Scientist: The target is a bacterial DUF1330 domain-containing protein, or possibly one domain of it: MTALIVIELTVKNGDKLKEYSAQTPAILKKFNGELLIKGKTSQLHDSANLSPAYDTMVVFQFPSKEDASAWYNSPEYQELLGLRDEAMSSTFKLLA

The starting binder is a nanobody, numbered sequentially along its chain: QVQLVESGGGLVQAGGSLRLSCAASGFTLSEAYTHWYRQAPGKEREWVAAIMAGDGRTHYADSVKGRFTISRDNAKNTVYLQMNSLKPEDTAVYYCNVDRPFDGVRPGSYWGQGTQVTVSA

Structure prediction before any mutation:
């Protein structure tokens, strides 16, 4: 029943990222989410040659899909989407 | 089945106005966070404005504040983007977007087909 939110990203604007990142830990905690892992990535293979070359992966862990959904759909997080998209190019995926 | 359909785009002179519509079917927009994005040729899609579920608070990108207004008509299940004082830099395809995480239906990011706005000098 544990759910993971897998985020692949490349930073577009470091100042906007600081602003976004200052706010996201408190929101994550409110919905029982935790940072599981963060790291730089190197692409080993892309047979379709279609993906953006994201260079960073972040994984959040939640106790359930319902907690992950409540987090993403919360007013607090949704108010940050404009700032997020100014700060980074990214994809968000659920692994459950 | 969730559908979003944008309309209201067109050609307009700089300084002019347009109102875009995003009509939804398959869900209720007052229960969703609706965002407008735009994409100019050769550029990444950029966020423009949002209207929050429930209380309907609104947010705008700095580049459009004071010129654009997002609103929602719950009876018509439609979100609008009123665009005033248009500039050539506003030329883009405009998309509405709702992300639907895990509410017992197909989760995903839902986008309309887009509506072209062209602002001539």
């Amino acid at each position: 029943m544990t759910a993971l939110i897998v985020i692949e990203l490349t930073v577009k604007n470091g100042d906007k990222l600081k602003e976004y990142s200052a706010q996201t830990p408190a929101i994550l905690k409110k919905f029982n989410g935790e940072l599981l892992i963060k790291g730089k990535t190197s692409q080993l293979h892309d047979s379709a040659n279609l993906s953006p070359a994201y260079d960073t992966m972040v994984v959040f862990q939640f106790p359930s899909k319902e907690d992950a959904s409540a987090w993403y759909n919360s007013p607090e997080y949704q108010e940050l989407l404009g700032l997020r998209d100014e700060a980074m190019s990214s994809t968000f995926k659920l692994l459950a | 089945q969730v559908q979003l359909v944008e309309s209201g785009g067109g050609l307009v002179q700089a300084g002019g106005s347009l109102r875009l519509s995003c009509a939804a079917s398959g869900f209720t927009l007052s229960e969703a966070y609706t965002h407008w994005y735009r994409q100019a040729p050769g550029k990444e899609r950029e966020w423009v404005a949002a209207i929050m579920a429930g209380d309907g608070r609104t947010h705008y990108a700095d580049s459009v504040k004071g010129r654009f207004t997002i609103s929602r008509d719950n009876a018509k299940n439609t979100v609008y983007l009123q665009m005033n004082s248009l500039k050539p830099e506003d030329t883009a395809v405009y998309y509405c977007n709702v992300d639907r995480p895990f509410d017992g239906v197909r989760p995903g990011s839902y986008w309309g087909q887009g509506t072209q706005v062209t602002v001539s000098a």

How does it sit?

Colleague: All structures and binding outcomes here come from computation, not measurement. The nanobody lies against a mostly helical surface. In CDR1, Tyr33 meets the target's Asn73, Pro75 and Gln78, and His35 rests on Leu81. CDR2's Met52, Arg57 and His59 gather around target Glu79. In CDR3, Asp99 hydrogen-bonds to target Tyr72, while Phe102 lies against Ser69 and Leu94. From the framework, Tyr37 reaches the target's Asp85, Trp47 its Gly82, and Glu44 its Lys12 and Ser89.

Scientist: Call the best design so far the parent. Its Ser109, in CDR3, has no stable contact with the target. Is the S109N variant a weaker or stronger partner?

Colleague: Stronger, the prediction says, so it becomes the parent. Asn109 makes no stable contact either, but binder Asp99 now hydrogen-bonds to and packs against target Gln78, while binder Tyr37 stops packing on Asp85. The effect may be indirect, through the loop's shape.

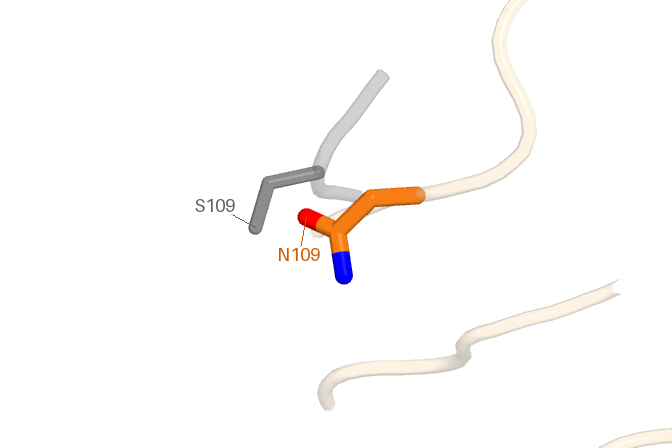
S109N, with the old side chain gray and the new one orange; target residues would be blue, but none is near enough to draw. Here and below, any dashes link polar atoms that lie close in one sampled model; the discussion ignores those that don't recur across predictions.

Scientist: Ser30 in CDR1 makes no lasting contact, Asp99 holds target Gln78, and Arg100 in CDR3 grazes Asn73. Does S30R/D99R/R100K damage the interface?

Colleague: Yes, predicted binding suffers badly. No reliable bound arrangement emerges, and the three changes can't be judged separately.

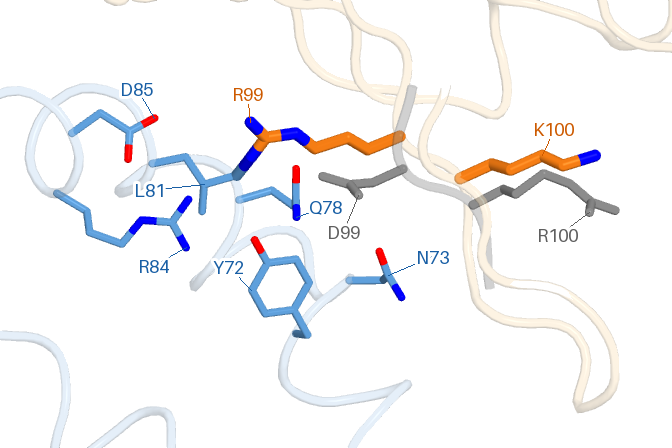
D99R/R100K near target Tyr72, Asn73, Gln78, Leu81, Arg84 and Asp85.

Scientist: Say we put in just D99H, replacing that aspartate against target Gln78. Gain, loss, or no real change?

Colleague: A predicted loss. His99 packs against the target's Tyr72 and Gln78 and hydrogen-bonds to Asn73, and binder Phe102 reaches Glu66. But binder Tyr33 loses its hold on Asn73, and Phe102 its backbone hydrogen bond to Ser69. The ring seems to make its contacts at its neighbors' expense.

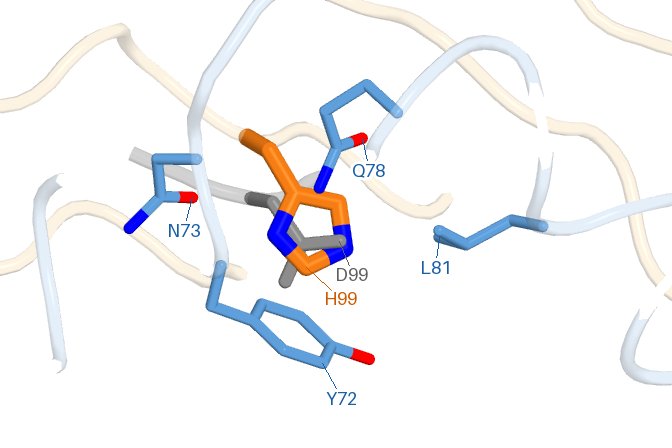
D99H beside target Tyr72, Asn73, Gln78 and Leu81.

Scientist: Is D99R alone, at that same contact with target Gln78, weaker or stronger?

Colleague: Much weaker, it appears, with no convincing modelled complex. In this parent, a long, positive side chain may not settle where the short acid sits.

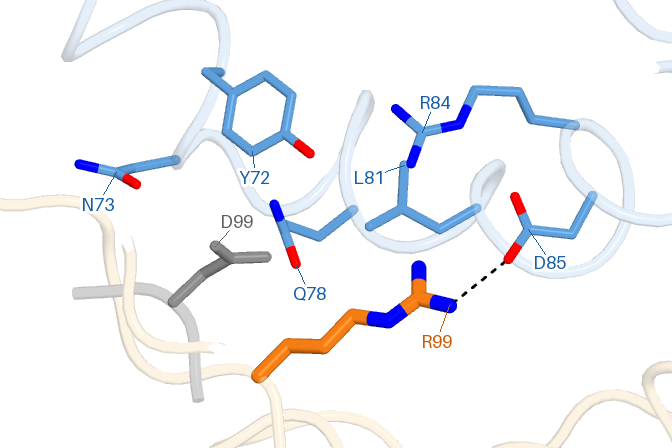
D99R among target Tyr72, Asn73, Gln78, Leu81, Arg84 and Asp85.

Scientist: Pro101 in CDR3 only brushes the target's Ser69 and Asn73. Can you tell me whether P101S hurts?

Colleague: Yes, binding is expected to fall sharply, and the binder's placement becomes uncertain. Such light contacts hardly explain that. Proline restricts the backbone, so it may hold CDR3 in a useful shape.

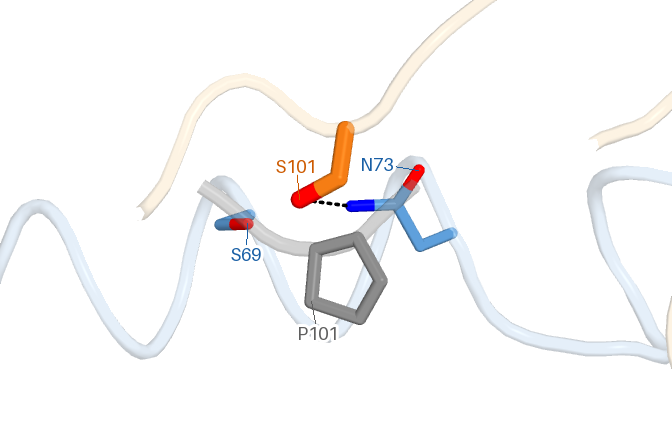
P101S next to target Ser69 and Asn73.

Scientist: Suppose D99V replaces the aspartate that bonds to target Gln78. Gain, loss, or neither?

Colleague: A large computed loss, with no dependable pose. Valine's side chain cannot hydrogen-bond, which probably matters among these polar target groups.

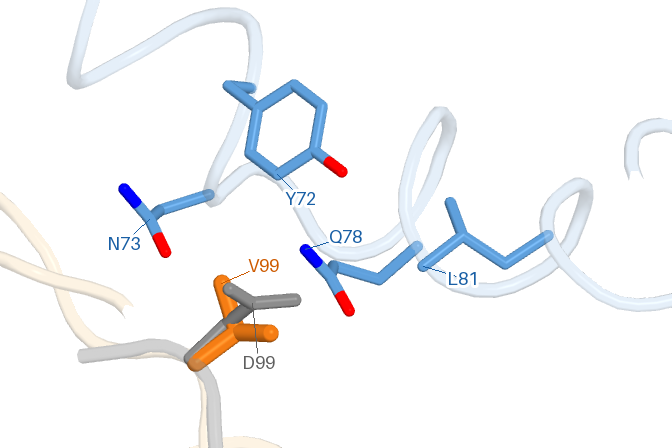
D99V laid onto the parent's pose, with target Tyr72, Asn73, Gln78 and Leu81.

Scientist: In the parent, His35 and Asp99 both hydrogen-bond to target Gln78, His35 also rests on Leu81, and Arg106 in CDR3 has no regular contact. Is H35R/D99R/R106E weaker or stronger?

Colleague: Much stronger in the prediction, and it is the new parent. Arg35 keeps histidine's contacts and adds a hydrogen bond to Gln78's backbone. Arg99 packs on target Tyr72 and hydrogen-bonds to Asn73, while Glu106 makes no regular contact. Binder Trp47 gains packing on Asp85 and Glu86, and His59 a hydrogen bond to Glu79, though Tyr33's packing on Asn73 and Phe102's bond to Ser69 go. Since D99R alone fares so poorly, its effect seems to depend on the accompanying changes.

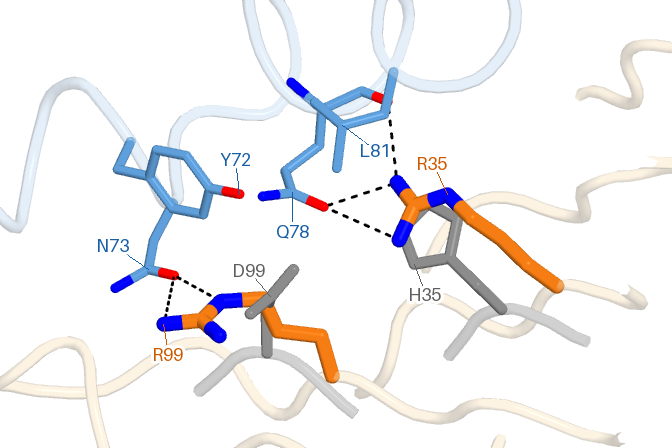
H35R/D99R with target Tyr72, Asn73, Gln78 and Leu81.

Scientist: Arg35 now bonds to target Gln78 and its backbone, and lies on Leu81. Does reverting it with R35H do damage?

Colleague: Yes, modelled binding suffers greatly. Histidine retains a Gln78 hydrogen bond and the Leu81 packing, but misses the backbone. Binder Trp47 also loses Asp85, although Phe102 gains packing on Ser69. This isolates Arg35 as important in this parent, probably because its longer reach anchors the target's helix.

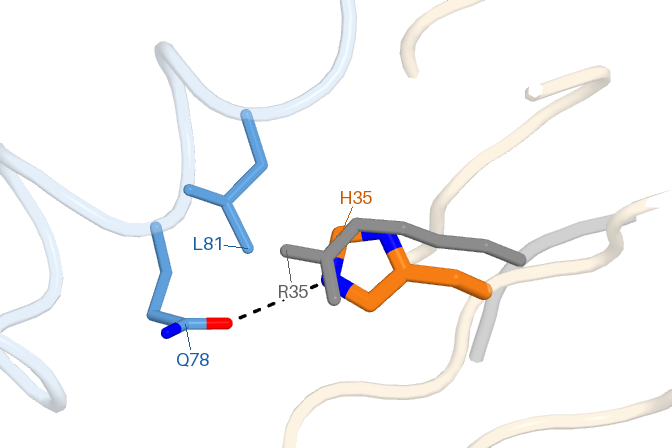
R35H against target Gln78 and Leu81.

Scientist: Tyr33 hydrogen-bonds to the backbone of target Asn73 and packs against Pro75 and Gln78. With Y33N, is it gain, loss, or no real change?

Colleague: A heavy predicted loss, leaving no trustworthy pose. Asparagine can hydrogen-bond, but likely lacks both the reach and the ring's broad packing surface.

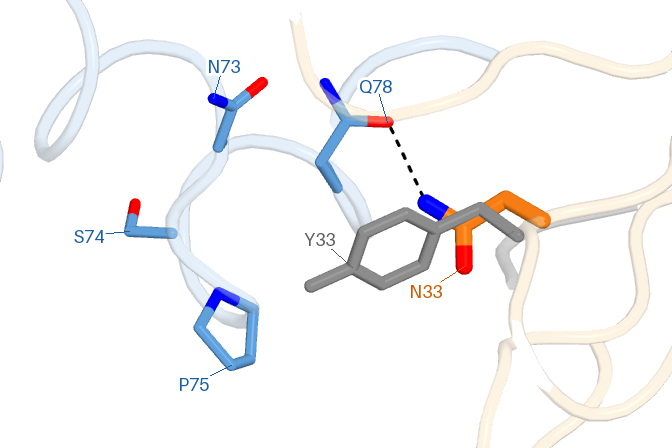
Y33N facing target Asn73, Ser74, Pro75 and Gln78.

Scientist: Gly104 in CDR3 just skims the target's Ser69 and Asn73. Is G104D a weaker or stronger partner?

Colleague: Apparently neither, by the prediction, so the parent stays. Asp104 has no persistent target contact, which suggests room for a side chain but little to gain from this one.

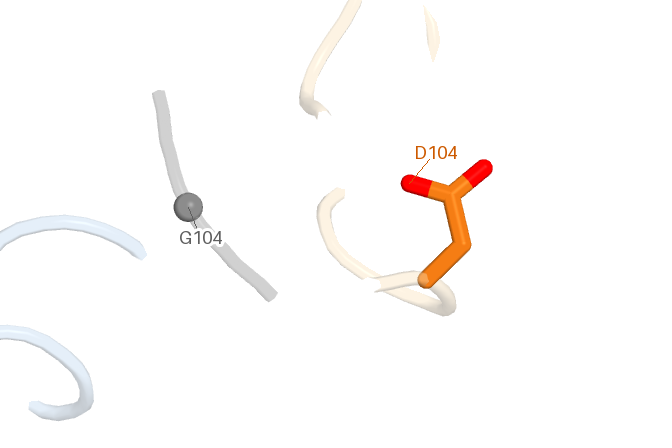
G104D, with the old binder laid onto the new pose and no target residue close enough to draw.

Scientist: Tyr33 and Arg35 flank target Gln78, and Arg57 forms a salt bridge with Glu79. Would Y33P/R35W/R57Q harm the interface?

Colleague: Yes, severely, as modelled, and no credible complex forms. Proline lacks the tyrosine's hydroxyl, tryptophan is bulky and rigid, and glutamine has no charge to offer Glu79. Any of these could contribute.

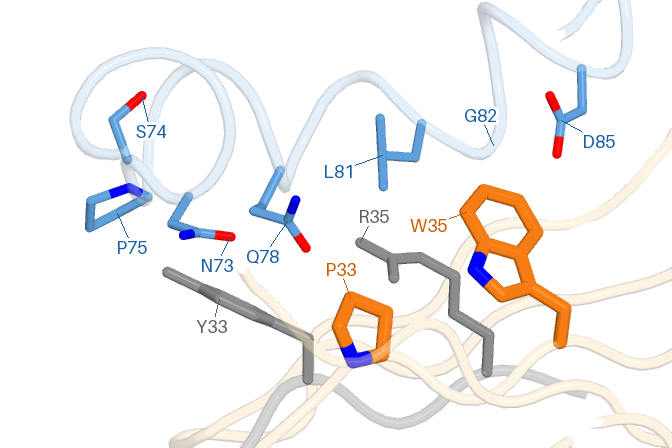
Y33P/R35W near target Asn73, Pro75, Gln78, Leu81 and Asp85.

Scientist: Say Y33W replaces the tyrosine that meets target Asn73, Pro75 and Gln78. Gain, loss, or neither?

Colleague: A large predicted loss. Trp33 packs against Asn73 and Gln78, but the backbone hydrogen bond and the Pro75 contact disappear. An aromatic ring alone seems insufficient; tyrosine's shape and hydroxyl probably both count.

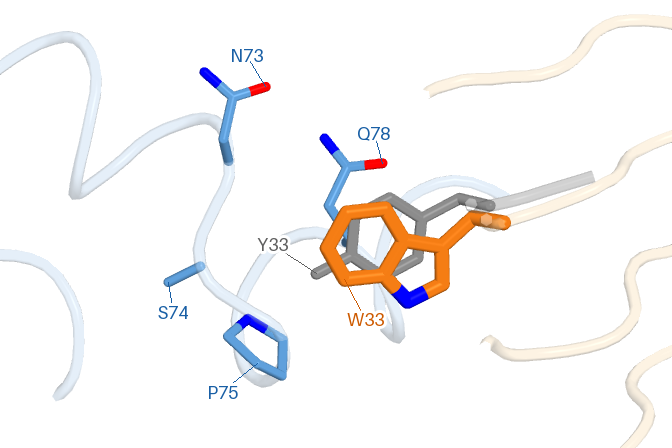
Y33W beside target Asn73, Ser74, Pro75 and Gln78.

Scientist: Y33K/R35I/G104T changes both CDR1 residues holding target Gln78, plus the glycine skimming Ser69 and Asn73. Weaker or stronger?

Colleague: Far weaker, it appears, with no settled pose in the model. Lysine has no ring, and isoleucine can't supply arginine's hydrogen bonds. Those are plausible causes, though threonine's part is unknown.

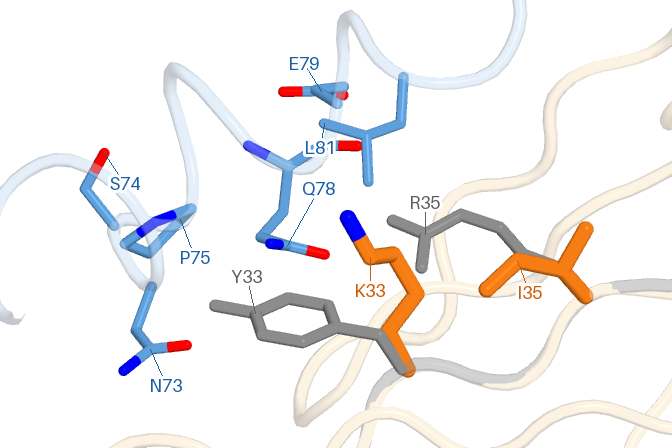
Y33K/R35I laid onto the parent's pose, near target Asn73, Pro75, Gln78, Glu79 and Leu81.

Scientist: Val105 in CDR3 rests on the target's Ser69 and Leu94, Arg57 pairs with Glu79, and Tyr33 bonds to Asn73. Is Y33W/R57I/V105S damaging?

Colleague: Yes, expected binding drops steeply, and the pose is unresolved. Y33W is already costly alone, so we can't tell what removing the salt bridge or the valine adds.

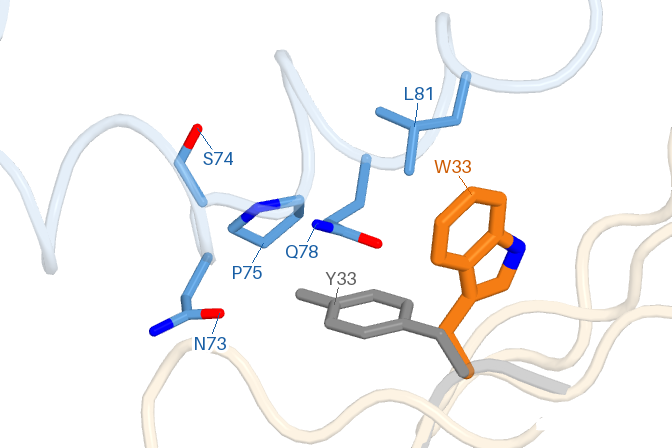
Y33W laid onto the parent's pose, with target Asn73, Pro75, Gln78 and Leu81.

Scientist: Arg35 holds target Gln78 and Leu81, Pro101 now packs on Asn73, and Gly104 lies at the contact's edge. Does R35S/P101L/G104N bring gain, loss, or no real change?

Colleague: A major computed loss, without a reliable placement. Serine is probably too short to stand in for Arg35, and leucine may loosen the loop, but neither is tested separately.

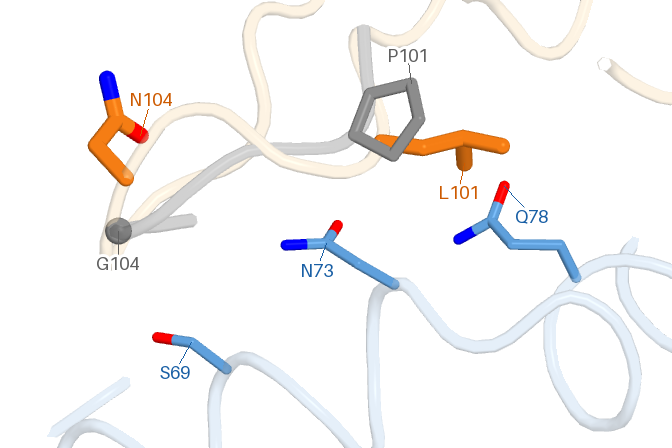
P101L/G104N near target Ser69, Asn73 and Gln78.

Scientist: Arg57 pairs with target Glu79, Arg99 meets Tyr72 and Asn73, and Phe102 now only grazes Asn73. Is R57N/R99S/F102P weaker or stronger?

Colleague: Much weaker, the model suggests. Ser99 hydrogen-bonds to target Gln78 and Pro102 packs on Asn73, but Asn57 scarcely reaches Glu79. Binder His59 loses Glu79 too, and Trp47 loses Asp85. The loosened hold on Glu79 may be the trouble, though the changes come together.

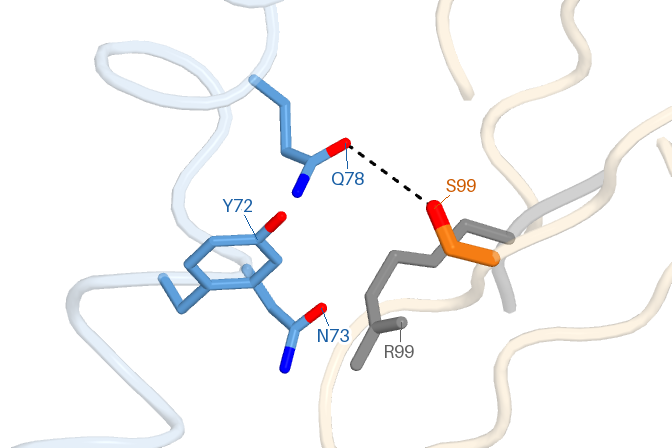
R99S with target Tyr72, Asn73 and Gln78.

Scientist: His59 in CDR2 both hydrogen-bonds to and packs against target Glu79. Does H59A hurt?

Colleague: Yes, predicted binding suffers greatly, and no clear pose remains. Alanine's methyl can neither make that bond nor cover as much surface, so Arg57 and Met52 apparently can't hold Glu79 without the histidine.

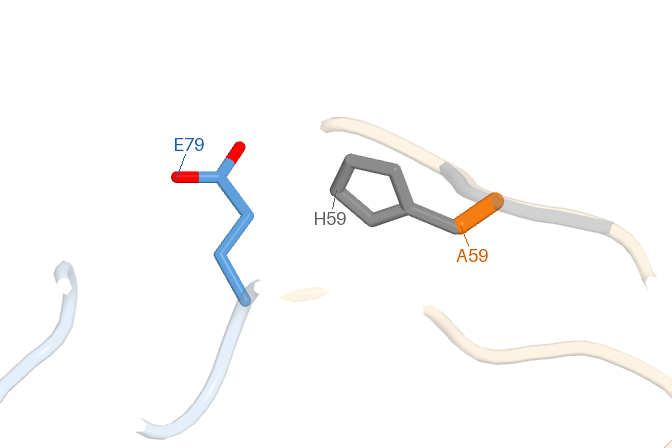
H59A laid onto the parent's pose, beside target Glu79.

Scientist: Which design is best overall?

Colleague: The one carrying H35R/D99R/R106E/S109N. It is predicted to bind far better than the start, with moderate confidence in its interface. Its sequence is: QVQLVESGGGLVQAGGSLRLSCAASGFTLSEAYTRWYRQAPGKEREWVAAIMAGDGRTHYADSVKGRFTISRDNAKNTVYLQMNSLKPEDTAVYYCNVRRPFDGVEPGNYWGQGTQVTVSA

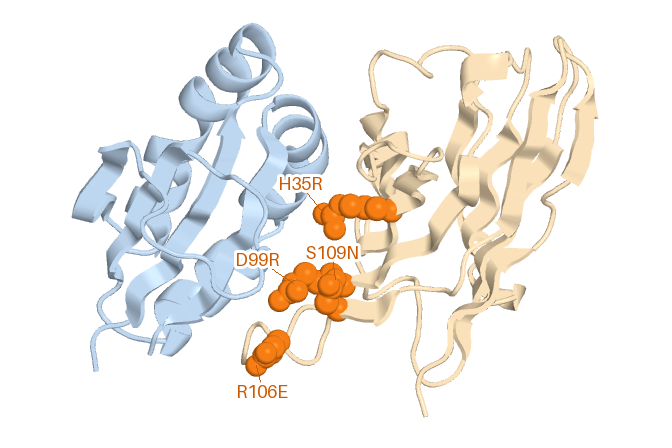
The whole final complex, with the target pale blue, the binder pale orange and the side chains that differ from the start as orange spheres.

Scientist: So what does this target want from a binder?

Colleague: The predictions favor a close polar and aromatic fit along the target's surface from Tyr72 to Glu86. The best-supported binder positions are 33, a tyrosine spanning target Asn73, Pro75 and Gln78; 35, an arginine reaching Gln78's backbone and lying on Leu81; and 59, a histidine against Glu79. Proline at 101 is favored too, perhaps for loop shape. Arginine at 99 meets target Tyr72 and Asn73, but is favored only alongside Arg35 and Glu106. Asn109 seems to help indirectly, and Glu106's own contribution is unknown.

Other contacts look worth keeping, though none is tested alone. Binder Arg57 offers a positive charge to Glu79, Met52 packs on the same residue, and Val105 rests on Ser69 and Leu94. In the framework, Tyr37 and Trp47 cover target Asp85, while Glu44 and Asp62 pair with target Lys12 and Lys16, although Asp62 also sits near the like-charged Glu86.

The predictions argue against swapping Tyr33, even for a larger ring, shortening Arg35 or His59, and replacing Pro101. Position 104 tolerates aspartate, but light contact alone is no sign that a position is free to change.